Biochemist: The target is RNase P subunit p30 from Caldivirga, possibly a single domain of it.

Target sequence: MFIETHLVTSDEHVLRSLLRLNYIAVVSLARIKDAGDDLLILRKIRGLRRRIPFTVTFIEGNNRYMLNKYITNDNIDVITILPGPEYPSRRQLSIIEDEGKYIELVALPFVRRGLIGDLSKVALDIMDYSTKAVLTIGVESINDVKNPIDLVNLMTLLTGDKGYWIKAIKDNPISLIVDSIYKSGVCI

Starting minibinder: MSEEEIEKLVEKFEKGYFAIMREDEVEQFEKIYSGFKSKDVVVIELGPGLYLVFYRENYRKYQ

Predicted starting complex, target first:
């Protein structure tokens, strides 16, 4: 059972393909209306929002100045790591862990651009500081839909730790969804 | 779960709340609550022994 935490499309064919691969939930940047009831849909919203049911709030970790502004904000659930000019400092990673926030590593943009060095470096830093890492594909199209075990194999090659990244594709995405639903104020 | 706890849970569901339950709680709820099928209760397994439970009509509000 898998969760895609950085879905970039509302394409019905993508959603059906995810269901066939035993995905149970998605956190979507795209608005999804008539997805049926077989897939749990949460919205992914950038920046500060009031708590809305079935919403995950995030900021990008590629700007250390902006990260400092929001790293302690209770309305931000996730720090999302995408390719960029910089990544969170070790001190910022420590604060993110202390604040109980998730660090989400979106793999496909790194792989597509051949940024394996960046991916390796930021992954090793995350492992040193975070117990709440989330690993996701960042699905944009039907061809991106894959079993996330392939990501675990890649991360094991890059970092040497399989168990950490298995937790990052299974346990931690579930905890993120559960925490988000509880914080909505309509879950008992 | 007792019948009293289930009655309180149903009152919350009628108000649009969701619940996260363990497997044994889901089994007890299904056994005791006569409206389980007629109210179209949705049960989604989030992980081993962890379930999200709600009325489908309440979820559709956020679609």
């Amino acid at each position: 059972m898998f969760i895609e935490t950085h879905l970039v499309t509302s394409d019905e064919h993508v959603l059906r393909s995810l269901l066939r691969l035993n995905y149970i939930a998605v956190v979507s940047l795209a608005r999804i209306k008539d997805a049926g009831d077989d897939l749990l849909i949460l919205r992914k919203i950038r920046g500060l929002r009031r708590r809305i049911p079935f919403t995950v709030t995030f900021i990008e970790g590629n700007n250390r100045y902006m990260l400092n502004k929001y790293i302690t904000n209770d309305n931000i659930d996730v720090i999302t790591i995408l390719p960029g000019p910089e990544y969170p400092s070790r001190r910022q990673l420590s604060i993110i862990e202390d604040e109980g926030k998730y660090i989400e590593l979106v793999a496909l943009p790194f792989v597509r651009r051949g940024l394996i060095g960046d991916l390796s470096k930021v992954a090793l830093d995350i492992m040193d500081y975070s117990t709440k890492a989330v690993l996701t594909i960042g699905v944009e199209s039907i061809n991106d839909v894959k079993n996330p075990i392939d990501l675990v194999n890649l991360m094991t090659l890059l970092t040497g730790d399989k168990g950490y990244w298995i937790k990052a594709i299974k346990d931690n995405p579930i905890s993120l969804i559960v925490d988000s639903i509880y914080k909505s104020g309509v879950c008992i | 779960m007792s019948e009293e706890e289930i009655e309180k849970l149903v009152e919350k569901f009628e108000k649009g709340y969701f619940a996260i339950m363990r497997e044994d709680e889901v089994e007890q709820f299904e056994k005791i609550y006569s409206g389980f099928k007629s109210k179209d209760v949705v049960v989604i397994e989030l992980g081993p022994g962890l379930y999200l439970v709600f009325y489908r009509e309440n979820y559709r509000k956020y679609q």

Structural biologist: Every structure and binding outcome here is a computed prediction, and none is an experimental measurement.

Biochemist: What happens with Glu30Arg, in the binder's second helix?

Structural biologist: Predicted binding is essentially unchanged. Neither glutamate nor arginine makes a lasting contact with the target, so the reversed charge seems to have nothing nearby to attract or repel. The starting design remains the reference, the best design so far.

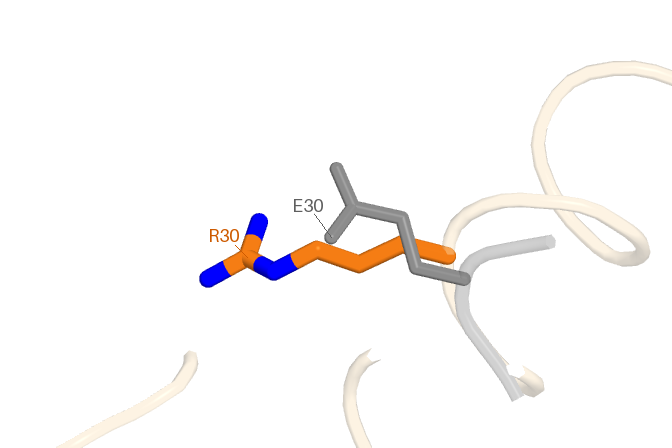
Glu30Arg, with no target residue near enough to draw; close-ups show the old side chain in gray, the new one in orange and target residues in blue. Dashes in these pictures mark polar contacts in a single prediction; the text goes by what most predictions agree on, which may be fewer bonds.

Biochemist: And Ile20Thr, in the first strand?

Structural biologist: It scores level with the reference and is not kept. Isoleucine rests against the target's Val178, Tyr182 and Cys187. Threonine retains only Tyr182 of these, but adds a hydrogen bond to it and preserves the backbone hydrogen bond to the target's Ile188. The binder's Leu52 also loses contact with the target's Leu40 and Ile181. The new polar bond may offset the lost packing.

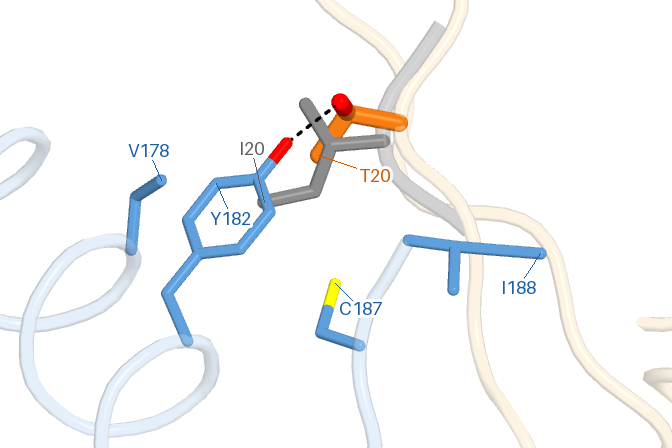
Ile20Thr with the target's Val178, Tyr182, Cys187 and Ile188.

Biochemist: How does Leu46Val, in the second strand, compare?

Structural biologist: Predicted affinity is about the same, so leucine stays. It only grazes the target's Met1, Ile24, Leu40, Ile174 and Val178, and the shorter valine brushes the same residues except Met1. Elsewhere, the binder's Ile20 loses its contact with Val178 and its backbone bond to Ile188, and Leu52 slips off the target's Ile181, without evident cost.

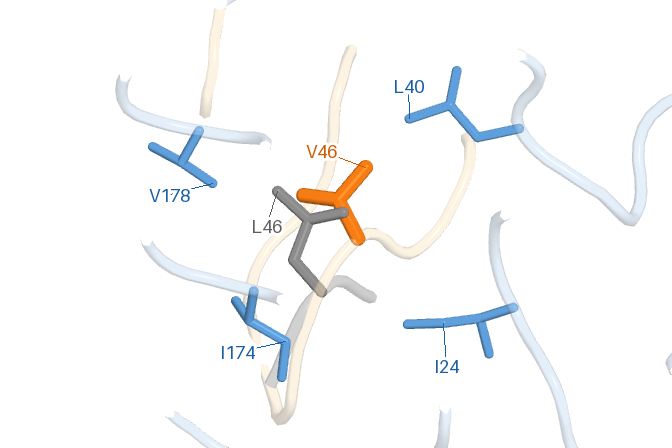
Leu46Val with the target's Ile24, Leu40, Ile174 and Val178.

Biochemist: What about Tyr59Val, in the third helix?

Structural biologist: Predicted binding is reduced, and the variant is dropped. Tyrosine lies against the target's Leu40 and Phe54 and hydrogen-bonds to the backbone of its Ile41. Valine has neither the reach nor the hydroxyl, and either loss could matter. The variant cannot be placed reliably on the target, so its own contacts are unknown.

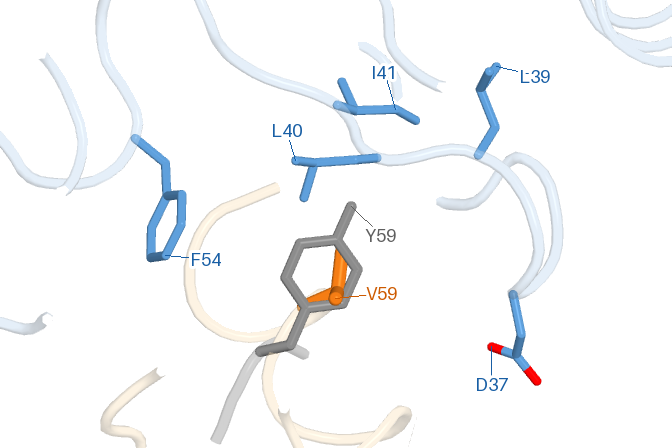
Tyr59Val with the target's Asp37, Leu39, Leu40, Ile41 and Phe54.

Biochemist: And Tyr59Phe at the same position?

Structural biologist: This also scores below the reference, so tyrosine remains. The binding arrangement is again uncertain. Phenylalanine keeps the ring that could cover the target's Leu40 and Phe54 and lacks only the hydroxyl. I infer that the hydrogen bond to the Ile41 backbone matters, perhaps by fixing the helix in a position that nonpolar contact alone cannot define.

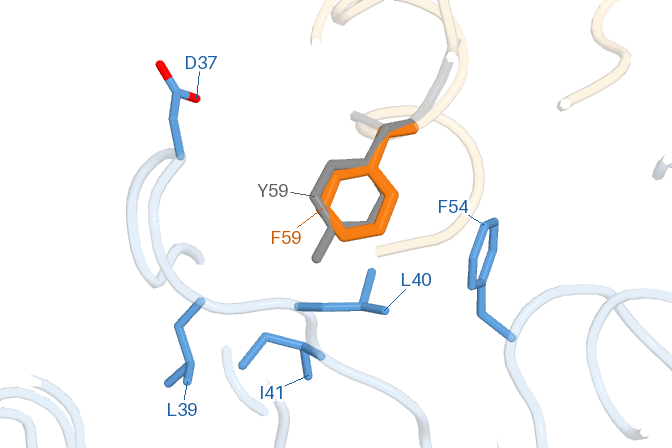
Tyr59Phe with the target's Asp37, Leu39, Leu40, Ile41 and Phe54.

Biochemist: What does Lys12Glu do in the first helix?

Structural biologist: It leaves predicted binding much as it was, and is not adopted. Both residues lean on the target's Ile188, probably through the carbon portion of their side chains, which would explain why the charge matters little. The backbone bond from the binder's Ile20 to Ile188 disappears, again with no clear penalty.

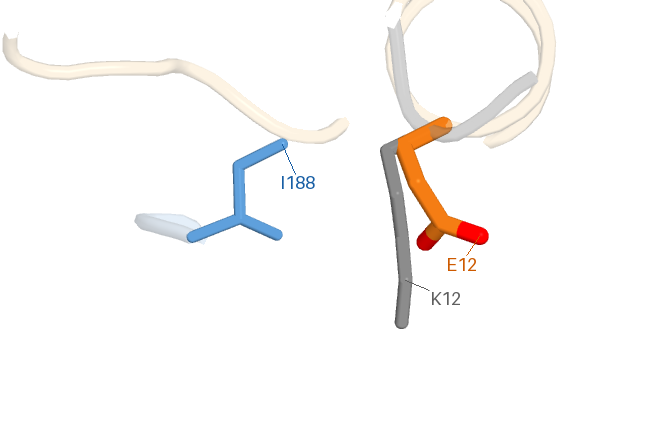
Lys12Glu with the target's Ile188.

Biochemist: How does Gly16Ile, in the loop after that helix, fare?

Structural biologist: It is predicted to impair binding severely, so glycine stays. Glycine makes only glancing contact with the target's Val186, and the variant has no dependable docking arrangement, so contacts do not explain the loss. Glycine can adopt backbone angles that a branched residue resists. Isoleucine may therefore distort the loop that presents the binder's Tyr17 and Phe18 to the target's Val186 and Ile188.

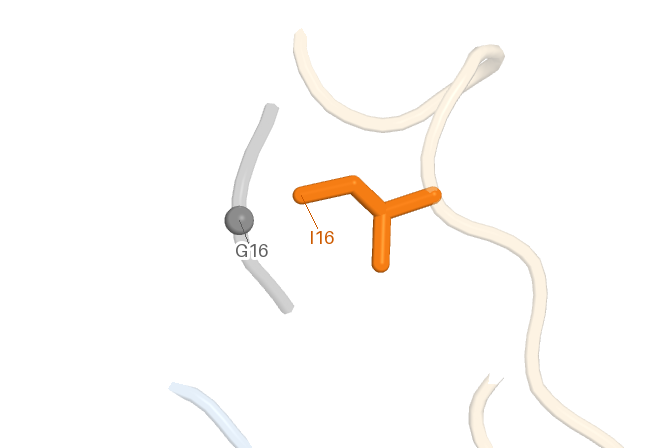
Gly16Ile laid onto the reference's pose, with no target residue near enough to draw.

Biochemist: What comes of Ile44Phe, in the second strand?

Structural biologist: Predicted binding is improved, and this variant becomes the reference. Isoleucine contacts only the target's Leu40. Phenylalanine keeps that contact and extends to Ile24, Asp38 and Leu39. The broad ring seems to cover a largely hydrophobic patch that isoleucine leaves partly open, and burying such surface away from water is generally favorable.

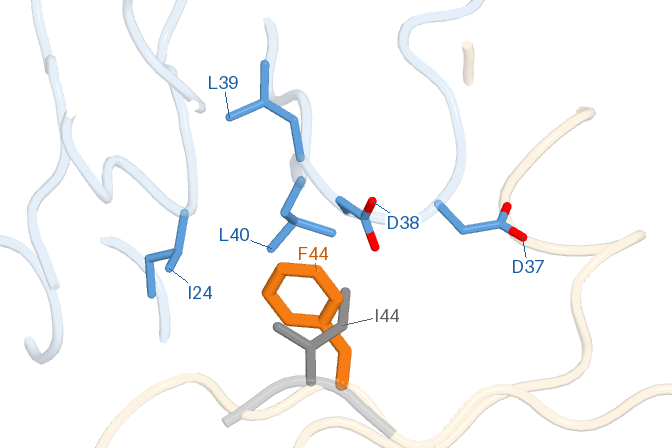
Ile44Phe with the target's Ile24, Asp37, Asp38, Leu39 and Leu40.

Biochemist: With Phe44 in place, what about Leu52Ile in the third strand?

Structural biologist: The modelled interaction is about as strong as before, and leucine is retained. In this reference it touches the target's Leu40, Phe54 and Ile181. Isoleucine holds on to Phe54 and Ile181 but loses Leu40, while the binder's Tyr62 loses the target's Phe54. A different shape appears acceptable when size and hydrophobicity are preserved.

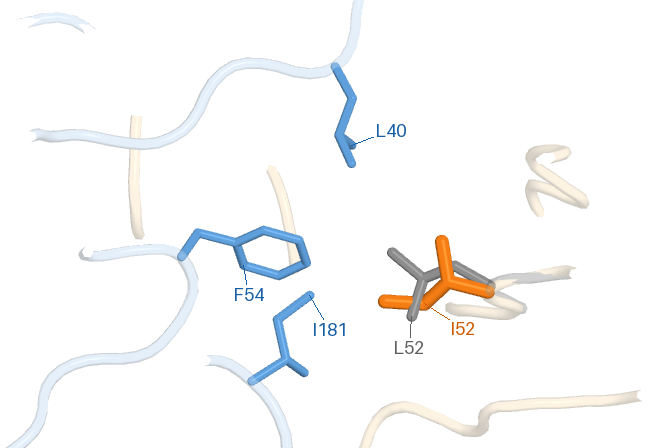
Leu52Ile with the target's Leu40, Phe54 and Ile181.

Biochemist: And Leu52Lys?

Structural biologist: Predicted affinity is much lower, and the substitution is discarded. No trustworthy arrangement of the complex emerges. Lysine would bring a charge among the target's Leu40, Phe54 and Ile181, none of which can replace the water it would shed. Since isoleucine is tolerated, the likely requirement here is nonpolar character.

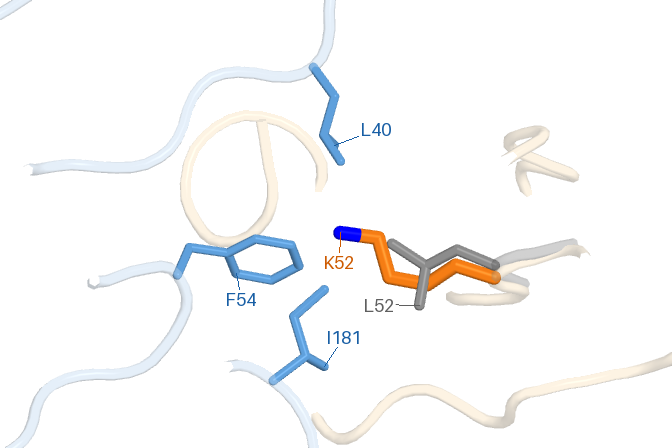
Leu52Lys laid onto the reference's pose, with the target's Leu40, Phe54 and Ile181.

Biochemist: What is the result of Tyr62Asp, in the third helix?

Structural biologist: The variant scores far below the reference and is set aside. Tyrosine sits against the target's Pro53 and Phe54, both good partners for an aromatic ring. Aspartate is short and charged, so it probably forfeits that packing and suits the nonpolar surface poorly. This remains an inference, because the variant's position on the target is unresolved.

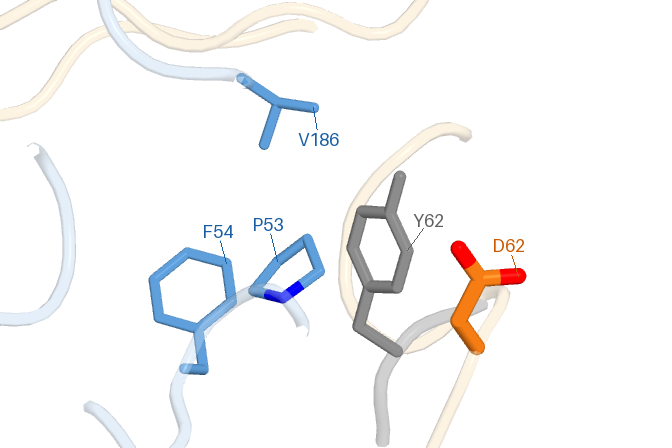
Tyr62Asp with the target's Pro53, Phe54 and Val186.

Biochemist: What does Tyr59Val do in the design carrying Phe44?

Structural biologist: The modelled interaction gets much weaker, and Tyr59 is kept. As before, the variant has no reliable placement, and it lacks the side chain that contacts the target's Leu40 and Phe54 and bonds to the Ile41 backbone. The extra packing from the binder's Phe44 apparently cannot stand in for that anchor.

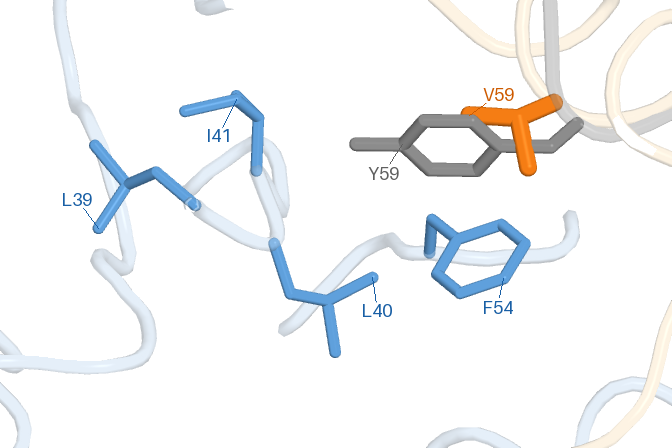
Tyr59Val in the Phe44 design, with the target's Leu39, Leu40, Ile41 and Phe54.

Biochemist: How about Glu45Gln, in the second strand?

Structural biologist: It scores above the reference and takes its place. Glutamate and glutamine both touch the target's Met1, so the contacts do not account for the gain. Removing a negative charge while keeping nearly the same shape might make the residue easier to shield from water, but that is conjecture.

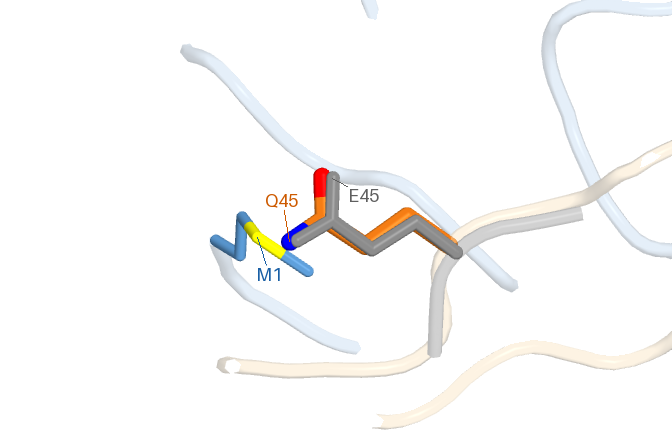
Glu45Gln with the target's Met1.

Biochemist: And Phe18Ile, in the loop before the first strand?

Structural biologist: That is predicted to improve binding, and it joins Phe44 and Gln45 in the reference. Like phenylalanine, isoleucine contacts the target's Phe54 and Val186 and forms backbone hydrogen bonds with Val186 and Ile188. It also reaches Ile181.

Other contacts shift too. The binder's Leu9 picks up the target's Ile188, and Leu46 gains Ile174 and Ile177, while Phe44 releases Asp38 and Leu39, and Gln45 leaves Met1. The smaller, branched side chain may let the binder settle closer to the target's helical hydrophobic surface, so the benefit need not be purely local.

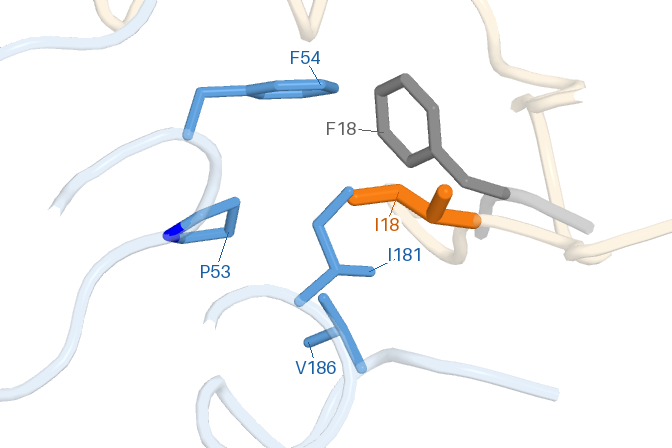
Phe18Ile with the target's Pro53, Phe54, Ile181 and Val186.

Biochemist: What happens with Arg56Lys, in the third helix?

Structural biologist: Predicted affinity holds steady, and arginine stays. Both residues form a salt bridge with the target's Asp37, so either positive group seems to serve. No variant removes the charge, which leaves open how much the bridge itself contributes.

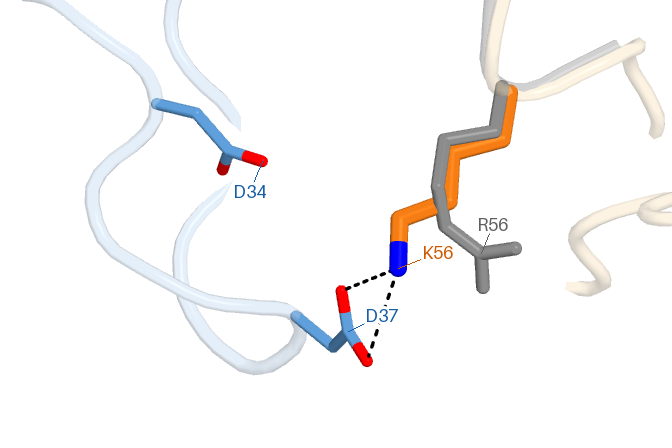
Arg56Lys with the target's Asp34 and Asp37.

Biochemist: What about Met1Pro, at the binder's amino terminus?

Structural biologist: There is no appreciable change in predicted binding, and it is not carried forward. Neither residue engages the target consistently, and a free chain end can usually accommodate proline's restricted backbone.

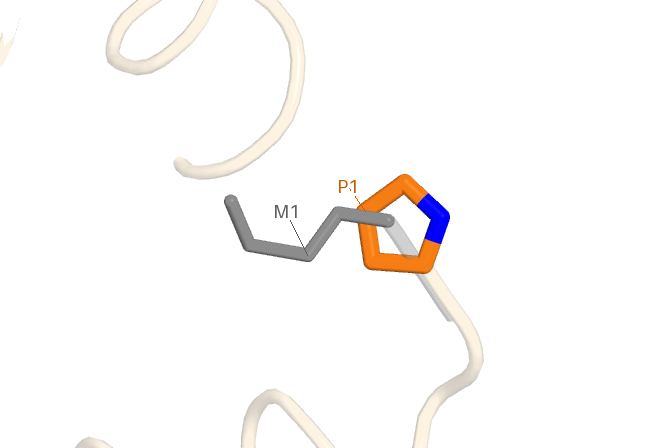
The binder's Met1Pro, with no target residue near enough to draw.

Biochemist: And Gly47Ala, in the second strand?

Structural biologist: It scores about even with the reference, which keeps glycine. Glycine skims the target's Met1 and Ile174, whereas alanine's methyl group makes a definite contact with Ile174. There appears to be room for a small side chain, but the added contact brings no clear predicted gain.

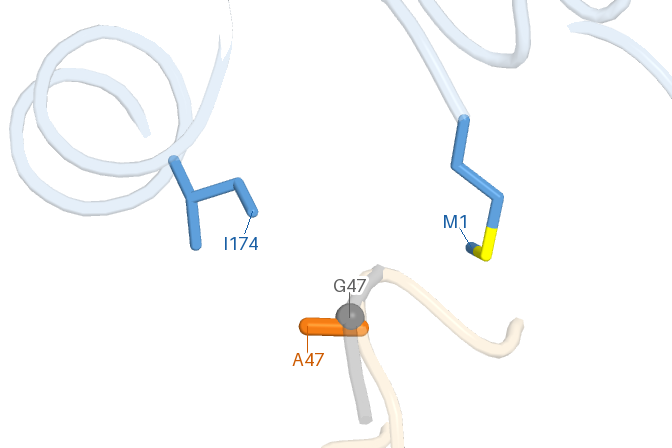
Gly47Ala with the target's Met1 and Ile174.

Biochemist: Which design is best overall?

Structural biologist: The one combining Ile44Phe, Glu45Gln and Phe18Ile. Its predicted binding is greatly improved over the starting design, and its interface is modelled with confidence.

Final sequence: MSEEEIEKLVEKFEKGYIAIMREDEVEQFEKIYSGFKSKDVVVFQLGPGLYLVFYRENYRKYQ

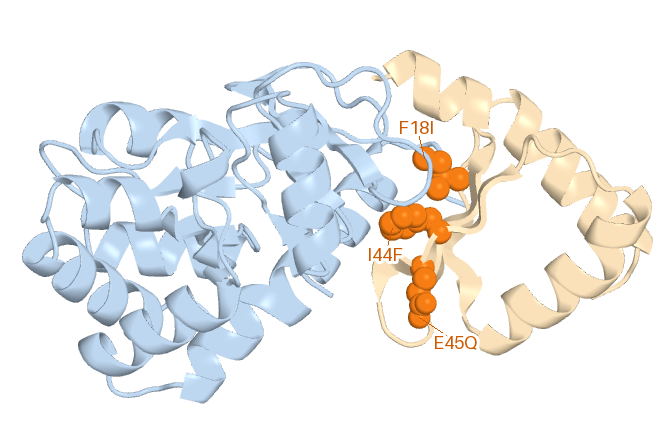
The whole final complex, with the target in pale blue, the binder in pale orange and the side chains that differ from the start as orange spheres.

Biochemist: What does this target want from a binder?

Structural biologist: The predictions favor a well-fitted hydrophobic face, held by hydrogen bonds to the target's backbone. On the binder, they favor isoleucine at 18, against the target's Phe54, Ile181 and Val186, with backbone bonds to Val186 and Ile188. They favor phenylalanine at 44, over the target's Ile24 and Leu40, and leucine or isoleucine at 52, beside Ile181. Position 59 calls for tyrosine, whose hydroxyl reaches the target's Ile41 backbone, and tyrosine at 62 suits the target's Pro53 and Phe54. Glutamine is preferred to glutamate at 45, for reasons that are unclear.

Around this core, the binder's Leu9, Lys12, Tyr17 and Ala19 gather at the target's Ile188, while Ile20 meets Tyr182 and Cys187, and Leu46 meets Ile174 and Ile177. The binder's Phe54 touches the target's Leu40 and Phe54, and Gln63 reaches Arg31 and Ile41. Arginine or lysine at 56 pairs with the target's Asp37. Binder positions 1, 12, 20, 30, 46 and 47 tolerate the substitutions tried, without gain.

The predictions argue against a charge at the hydrophobic contacts of 52 and 62, a bulky branched residue in place of Gly16, and any loss of Tyr59, even of its hydroxyl alone.